# Nanobody substitutions against a glutaredoxin domain

The surface this nanobody covers is a patch of loops beside a helix, mixing exposed hydrophobic side chains with polar groups. It belongs to a glutaredoxin domain-containing protein from Candidatus Methanosuratincola.

Target sequence: MKIEFFTSETCANCKMLKKHLRAVLGEIGEDYDKVVLEKSIENSEVLAELLMLNIDSVPIIRIGEDIFGWEKLKDRASLKKILMDHKNDFR

Starting nanobody: QVQLVESGGGLVRPGGSLRLSCAASGSIISDYSVGWYRQAPGKQRELVARIFTQGIIVYADSVKGRFTISRDNAKNAVYLQMNSLKPEDTAVYYCNAINSAIRGGNYWGQGTQVTVSS

Backbone model:
């Protein structure tokens, strides 16, 4: 199962999350490039998927049925807890 | 709950311009991600432009450089400025608003017809 990262090229918070996500995944023994699927909203199919989920902003992390927005993702400890809670799903 | 009313459609010659308005009532439009969609006869509804609550804007490739989406919070409205119009832009244009904090918070207007004909 991949971590779906909904992002935009013009989104400052998305750039910050990418850096933190890569670092925290490394800390828990995961490779960002293997477990993360980046989904850019500039792609029309990705945008349609996001809108079907009734999502009105980026960045978004989706793991299985769980969806996390910037308020939970901006804090490094919260991000690490989210990733640890789902770690068995990456493998 | 928000209600959306589109206006500004009409008949225009190729190369002309139109400005569509999506006026909101019942809620503050700046709390919504707002998009313009269009549907030509016999075709699927397609995205034209969307402005997210944080201000990020996305355009369909077919309109990039010709159309501009903007928000006017004082008028509680979103606009689509359409320049260099082509016959293939002929469609009914719909406004869509999404607020992720509202259960079922996905709303559509009734549409406005744009016809580009020589």
């Amino acid at each position: 199962m991949k971590i779906e990262f909904f992002t935009s090229e013009t989104c400052a918070n998305c750039k910050m999350l990418k850096k933190h996500l890569r670092a925290v995944l490394g800390e828990i023994g995961e490779d960002y490039d293997k477990v993360v699927l980046e989904k850019s909203i500039e792609n029309s199919e990705v945008l349609a998927e996001l809108l079907m989920l009734n999502i009105d902003s980026v960045p978004i992390i989706r793991i299985g049925e769980d969806i996390f927005g910037w308020e939970k993702l901006k804090d490094r400890a919260s991000l690490k807890k989210i990733l640890m809670d789902h770690k068995n799903d990456f493998r | 709950q928000v209600q959306l009313v589109e206006s500004g459609g009409g008949l225009v010659r190729p190369g002309g311009s139109l400005r569509l308005s999506c006026a909101a009532s019942g809620s503050i439009i700046s709390d919504y991600s707002v998009g313009w969609y269009r549907q030509a006869p016999g075709k699927q509804r397609e995205l034209v432009a969307r402005i997210f609550t944080q201000g990020i804007i996305v355009y369909a490739d077919s309109v990039k450089g010709r159309f501009t989406i903007s928000r006017d919070n004082a008028k509680n409205a979103v606009y689509l400025q359409m320049n260099s119009l082509k016959p293939e832009d002929t469609a009914v244009y719909y406004c869509n608003a999404i607020n992720s904090a509202i259960r079922g918070g996905n709303y559509w207007g009734q549409g406005t017809q744009v016809t580009v004909s020589s």

The target's helix presents S44, L47 and L51, while its loops supply S8, C11, I41, E42 and the stretch from N54 to V58. Numbering runs sequentially along each chain, without an antibody scheme. All structures and binding effects here are predicted by a model, and none is an experimental result. Each mutant is built on the current lead, initially the starting nanobody, and compared with it.

## S33P/G105V

Problem: How does the binder fare with S33P in CDR1 and G105V in CDR3?

Solution: The calculation strongly disfavors the pair and cannot place the mutant reliably. In the lead, S33 rests against target D56 and G105 grazes target N54. Both substitutions restrict the backbone, which may distort the loops.

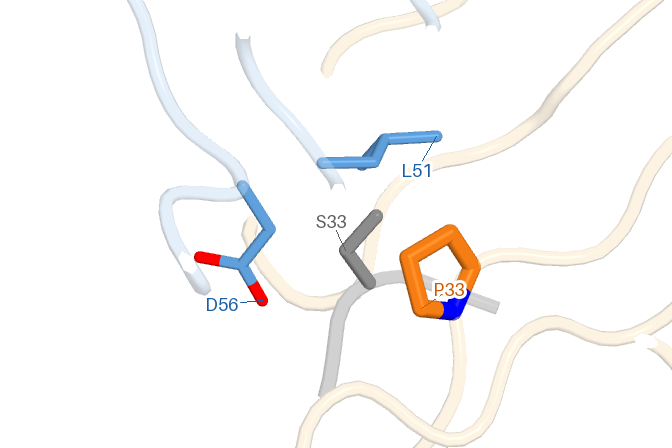
S33P near target L51 and D56, with the old side chain gray, the new one orange and target residues blue. Each close-up shows one of several predicted models, with close polar atoms joined by dashes; a bond that most other predictions lack is treated as absent in the text.

## I56V/V58W

Problem: What follows from I56V/V58W, both in CDR2?

Solution: Computed binding goes up, and this mutant becomes the current lead. The smaller V56 keeps target C11 and trades target S8 for target V58. Like the valine it replaces, W58 lies against target L47, but it exchanges packing on target I41 for a hydrogen bond to that residue's backbone, something valine's side chain cannot offer. Binder T53 also gains a backbone-to-backbone hydrogen bond with target D56. Either substitution could drive the gain.

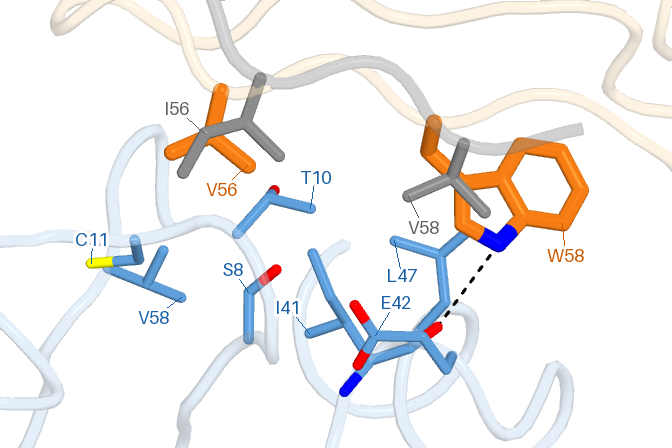
I56V/V58W with target S8, C11, I41, L47 and V58.

## T53F/N99I

Problem: Does T53F in CDR2, with N99I in CDR3, help or hurt?

Solution: It scores far below the lead, with no dependable binding geometry. T53 packs and hydrogen-bonds at target D56, whereas N99 only brushes target N54 and D56. A phenyl ring may crowd that close approach.

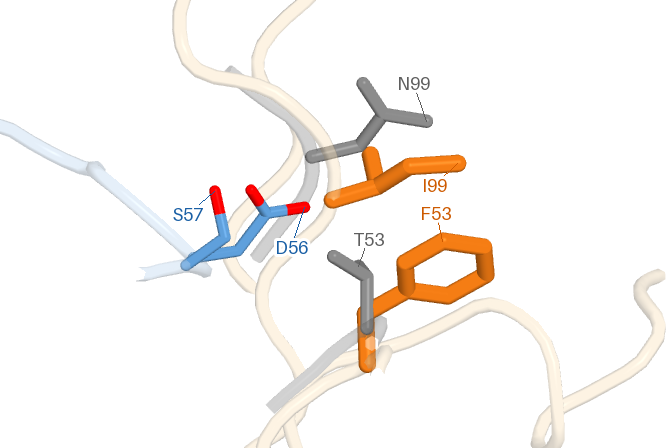
T53F beside target D56 and S57.

## F52N/Q54Y

Problem: Where does the CDR2 mutant F52N/Q54Y stand?

Solution: It comes out far behind in the prediction, and its placement is uncertain. F52 covers target I41, L47, L50, D56 and S57, a partly hydrophobic surface that asparagine probably suits poorly. Tyrosine also replaces Q54, which touches target S57 and hydrogen-bonds to the backbone of target V58.

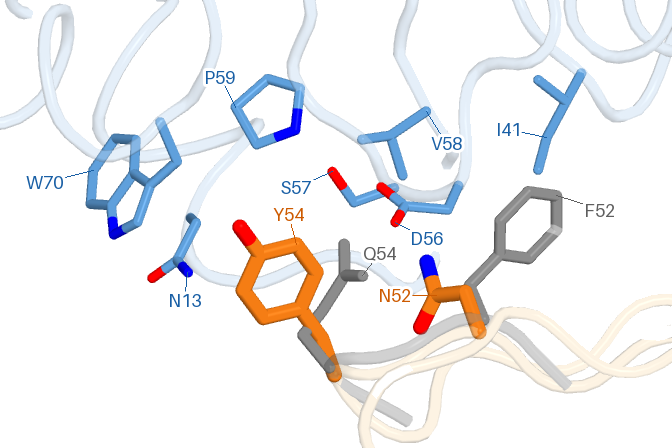
F52N/Q54Y laid onto the earlier design's pose, near target I41, D56, S57 and V58.

## T53F/I98E

Problem: What happens when T53F is paired with I98E in CDR3?

Solution: Computed binding drops sharply, and no trustworthy complex emerges. T53's hydroxyl is again removed from beside target D56. Glutamate replaces an isoleucine lying against target N54, and its charge might be repelled by D56.

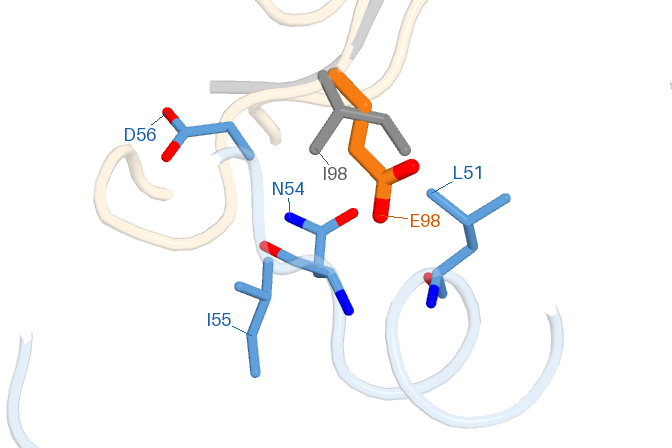
I98E laid onto the earlier design's pose, near target L51, N54 and D56.

## I98M/S100I

Problem: How does the CDR3 pair I98M/S100I compare?

Solution: It scores below the lead, without a reliable pose. Methionine is more flexible than the I98 that meets target N54. S100 hydrogen-bonds to target D56 through both backbone and side chain, and isoleucine cannot supply the latter bond.

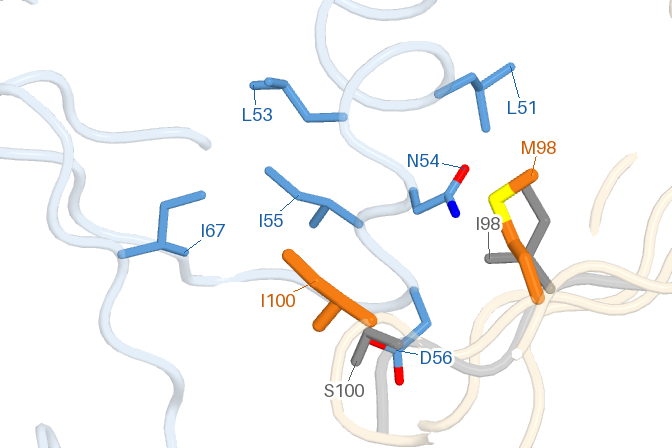
I98M/S100I near target L51, N54, I55 and D56.

## Q54N/V56I

Problem: What is the effect of Q54N/V56I in CDR2?

Solution: The calculation disfavors it. Binder N54 keeps the hydrogen bond to the backbone of target V58 but loses glutamine's packing on target S57, perhaps because it is shorter. I56 retains target C11 and returns from target V58 to S8.

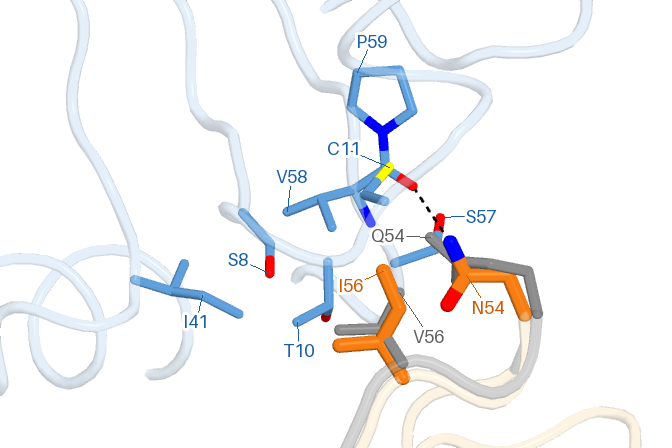
Q54N/V56I with target S8, C11, S57 and V58.

## F52L/N99R

Problem: How does F52L in CDR2 fare alongside N99R in CDR3?

Solution: The pair comes out ahead in the prediction and is carried forward. L52 gives up phenylalanine's contacts with target I41, L47 and L50 and sits against target D56, S57 and V58. R99, like asparagine, only skims target N54 and D56, though its charge may complement this acidic target region.

Elsewhere, binder W58 reaches target S44 and binder I98 reaches target L51, while V56 leaves target V58 and N106 loses its hydrogen bond to target N54. The smaller leucine may let the interface settle differently, but its contribution is not isolated.

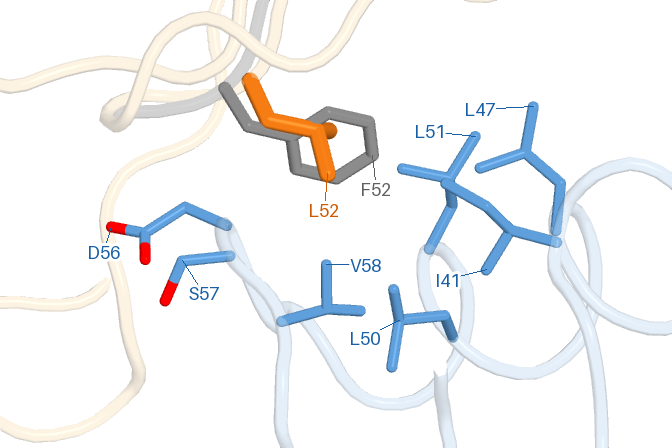
F52L among target I41, L47, L50, D56, S57 and V58.

## L52I/G104P

Problem: What does L52I in CDR2 do together with G104P in CDR3?

Solution: The mutant is heavily disfavored by the calculation, which finds no convincing pose. Isoleucine branches closer to the backbone than leucine and may fit target D56 through V58 less well. G104 hardly meets target N54, but proline could reshape CDR3.

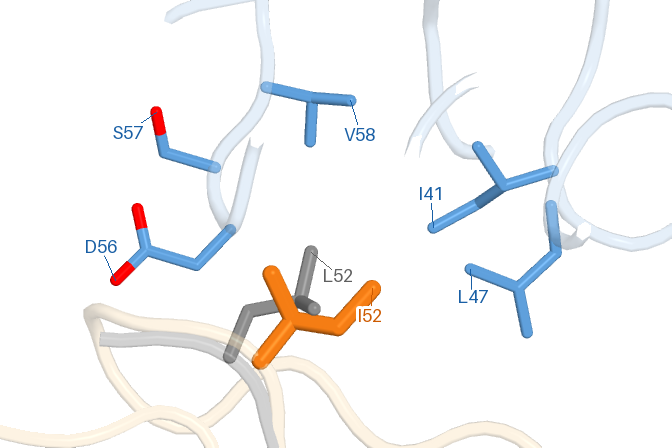
L52I near target D56, S57 and V58.

## Q54N/W58V

Problem: Is Q54N/W58V in CDR2 a gain or a loss?

Solution: Computed binding falls steeply, and the pose is unresolved. Q54, which now lies along target S57 and V58, is shortened. The binder also loses the tryptophan that spans target S44 and L47 and hydrogen-bonds to the backbone of target I41.

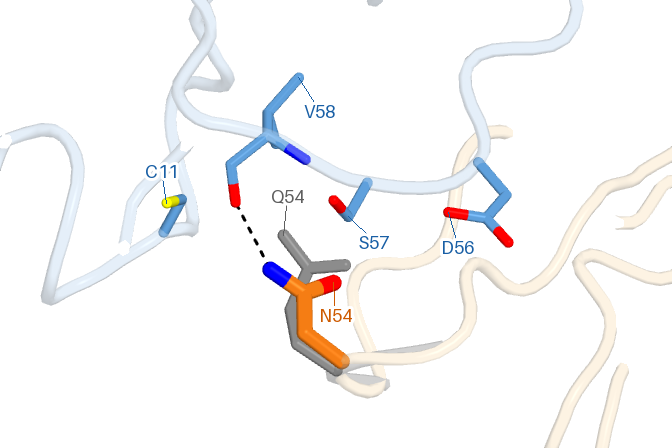
Q54N near target C11, S57 and V58.

## Q54W/S100Y

Problem: How do Q54W in CDR2 and S100Y in CDR3 perform?

Solution: They score well below the lead and leave the binder's position in doubt. Q54 hydrogen-bonds to the backbone of target V58, and S100's backbone bonds to target D56. Large rings may obstruct either approach.

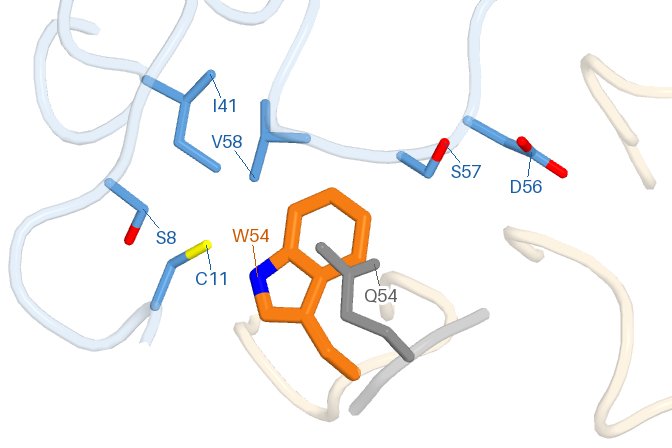
Q54W near target C11, S57 and V58.

## Q54H/R99Y

Problem: What comes of Q54H in CDR2 with R99Y in CDR3?

Solution: The prediction puts this mutant far behind, with no credible arrangement. Histidine can hydrogen-bond but may lack glutamine's reach toward target V58. Tyrosine removes a positive charge near target D56, although R99 makes little direct contact.

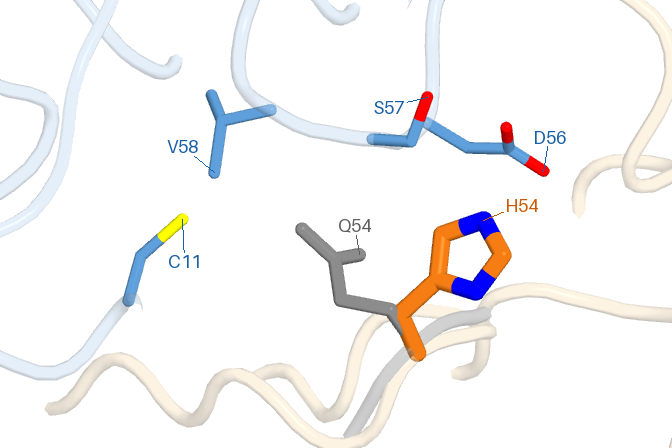
Q54H near target D56, S57 and V58.

## S33N/L52Y

Problem: Where does S33N in CDR1, combined with L52Y in CDR2, leave the binder?

Solution: Computed binding goes down greatly, and the model cannot settle on a complex. S33 and L52 both touch target D56, so enlarging them together may crowd it. Ring size alone is an incomplete explanation, since earlier leads carry F52.

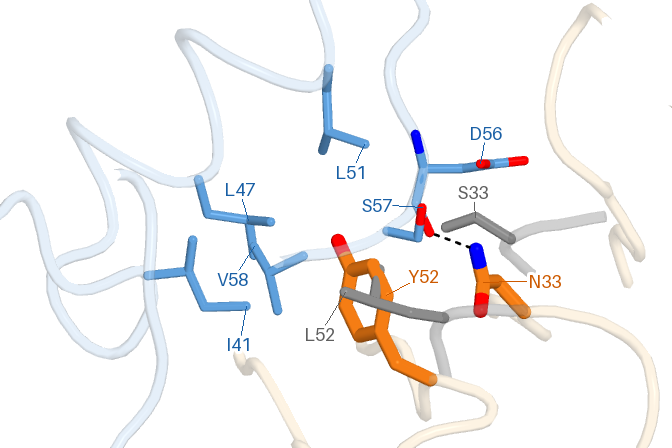
S33N/L52Y near target L47, L51, D56 and S57.

## V56D/S100N

Problem: How does V56D in CDR2 with S100N in CDR3 compare?

Solution: It scores far below the lead and cannot be positioned with confidence. Aspartate puts a charge where valine meets target C11, which may be costly to bury. Asparagine might disturb the backbone hydrogen bond from binder position 100 to target D56.

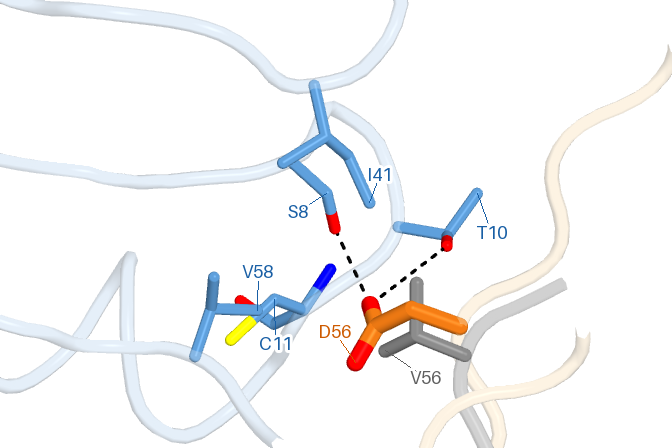
V56D near target S8, T10, C11 and I41.

## R50Q/T53V

Problem: What results from R50Q/T53V in CDR2?

Solution: The calculation favors this mutant, which becomes the current lead. Q50 preserves arginine's packing on target L51 without placing a charge beside that leucine. V53 loses threonine's side-chain hydrogen bond to the backbone of target D56, yet keeps the packing and the backbone-to-backbone bond. Compact shape therefore seems to matter more than the hydroxyl. Binder W58 now hydrogen-bonds to the backbone of target E42 in place of I41.

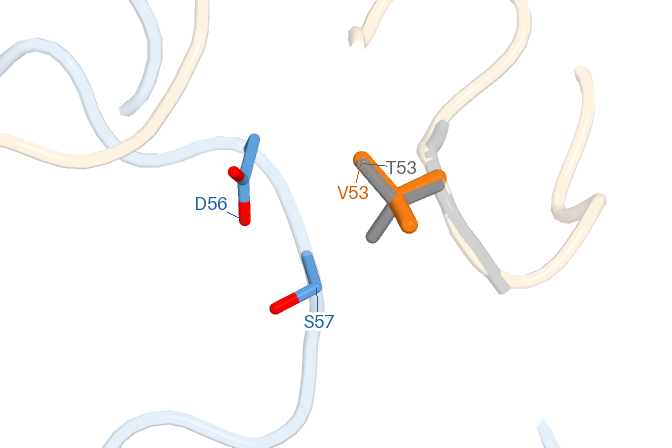
T53V beside target D56 and S57.

## V53R/W58N

Problem: What is the outcome of V53R/W58N in CDR2?

Solution: It comes out far behind in the prediction, despite new polar contacts. R53 forms a salt bridge with target D56, and binder S33 gains a hydrogen bond to it. N58 bonds to the backbones of target I41 and E42 and still touches S44 and L47, while binder Q50 also reaches target L47.

However, position 53 loses its backbone bond to target D56, L52 leaves target S57 and V58, and Q54 loses its bond to target V58. The new contacts apparently cannot make up for a loosened hold on this loop.

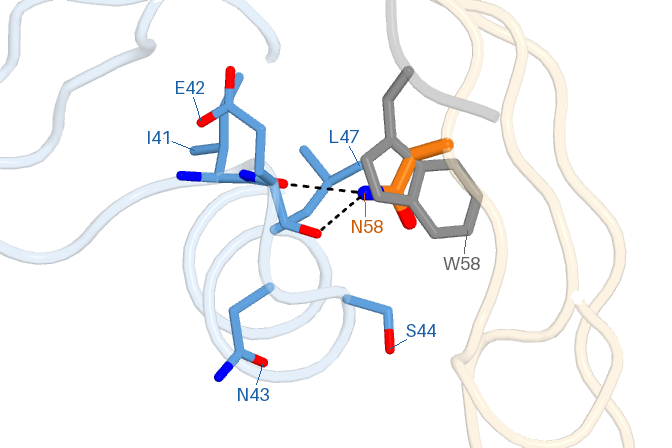
W58N with target I41, E42, S44 and L47.

## Q54G/I98V

Problem: How does the binder respond to Q54G in CDR2 and I98V in CDR3?

Solution: Computed binding goes down. Glycine makes no lasting contact, forfeiting Q54's packing and hydrogen bond at target S57 and V58. The shorter V98 keeps target N54 but misses target L51. Both losses plausibly contribute.

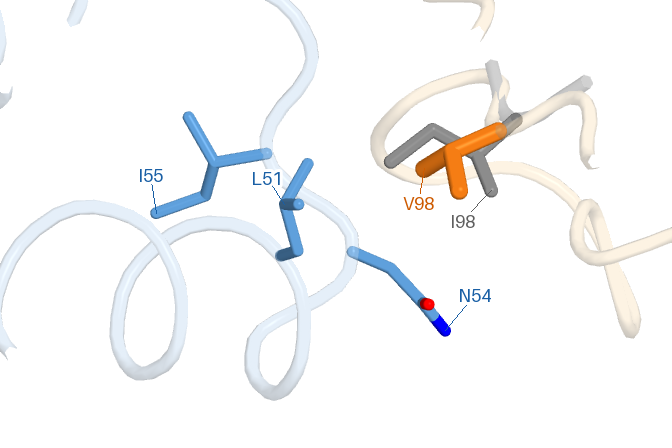
I98V near target L51, N54 and I55.

## L52I/V56T

Problem: How does L52I/V56T in CDR2 fare?

Solution: The calculation strongly disfavors it and yields no reliable pose. V56 by now only brushes the target around C11, so its contacts explain little. Isoleucine again replaces the leucine lining target D56 through V58, suggesting, without proving, that branching matters there.

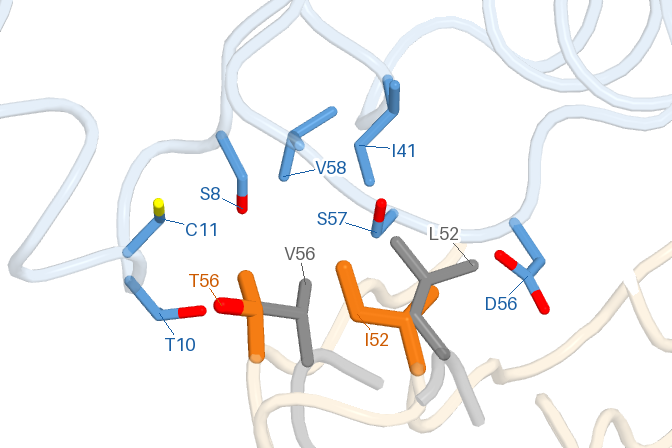
L52I/V56T near target C11, I41, D56, S57 and V58.

## What the target wants

The best design carries R50Q/F52L/T53V/I56V/V58W/N99R. It scores far above the start in predicted binding, with moderate confidence in the modelled interface.

Final nanobody: QVQLVESGGGLVRPGGSLRLSCAASGSIISDYSVGWYRQAPGKQRELVAQILVQGVIWYADSVKGRFTISRDNAKNAVYLQMNSLKPEDTAVYYCNAIRSAIRGGNYWGQGTQVTVSS

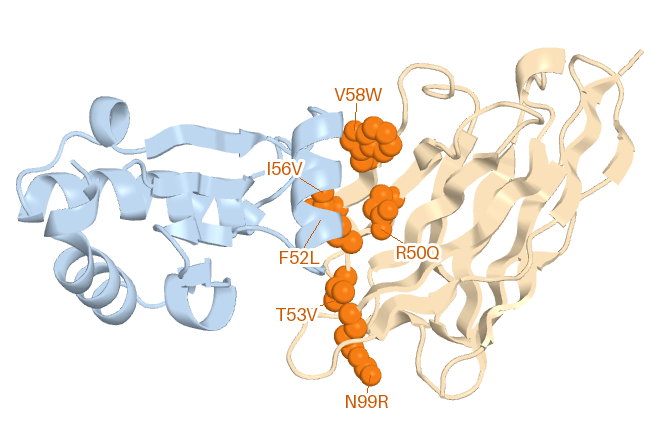
The final complex, with the target pale blue, the binder pale orange and side chains that differ from the start as orange spheres.

Because the substitutions come in pairs, individual preferences remain inferences. The predictions favor a close fit along target D56, S57 and V58. On the binder, that means leucine at 52 for packing, a compact valine or threonine at 53 for backbone pairing, and glutamine at 54 to reach the backbone of target V58. Small serines at 33 and 100 flank target D56.

Toward the target's helix, the predictions favor binder W58 across target E42, S44 and L47, with binder Q50 and I98 against target L51 and the framework's L47 against target L47. Binder V56 and R99 are retained but make little contact.

The calculations argue against bulky residues at binder positions 53 and 100, replacing Q54, isoleucine or polar residues at 52, acidic residues at 56 or 98, and proline at 33 or 104. They also suggest avoiding a salt bridge to target D56 that comes at the cost of backbone hydrogen bonds along its loop.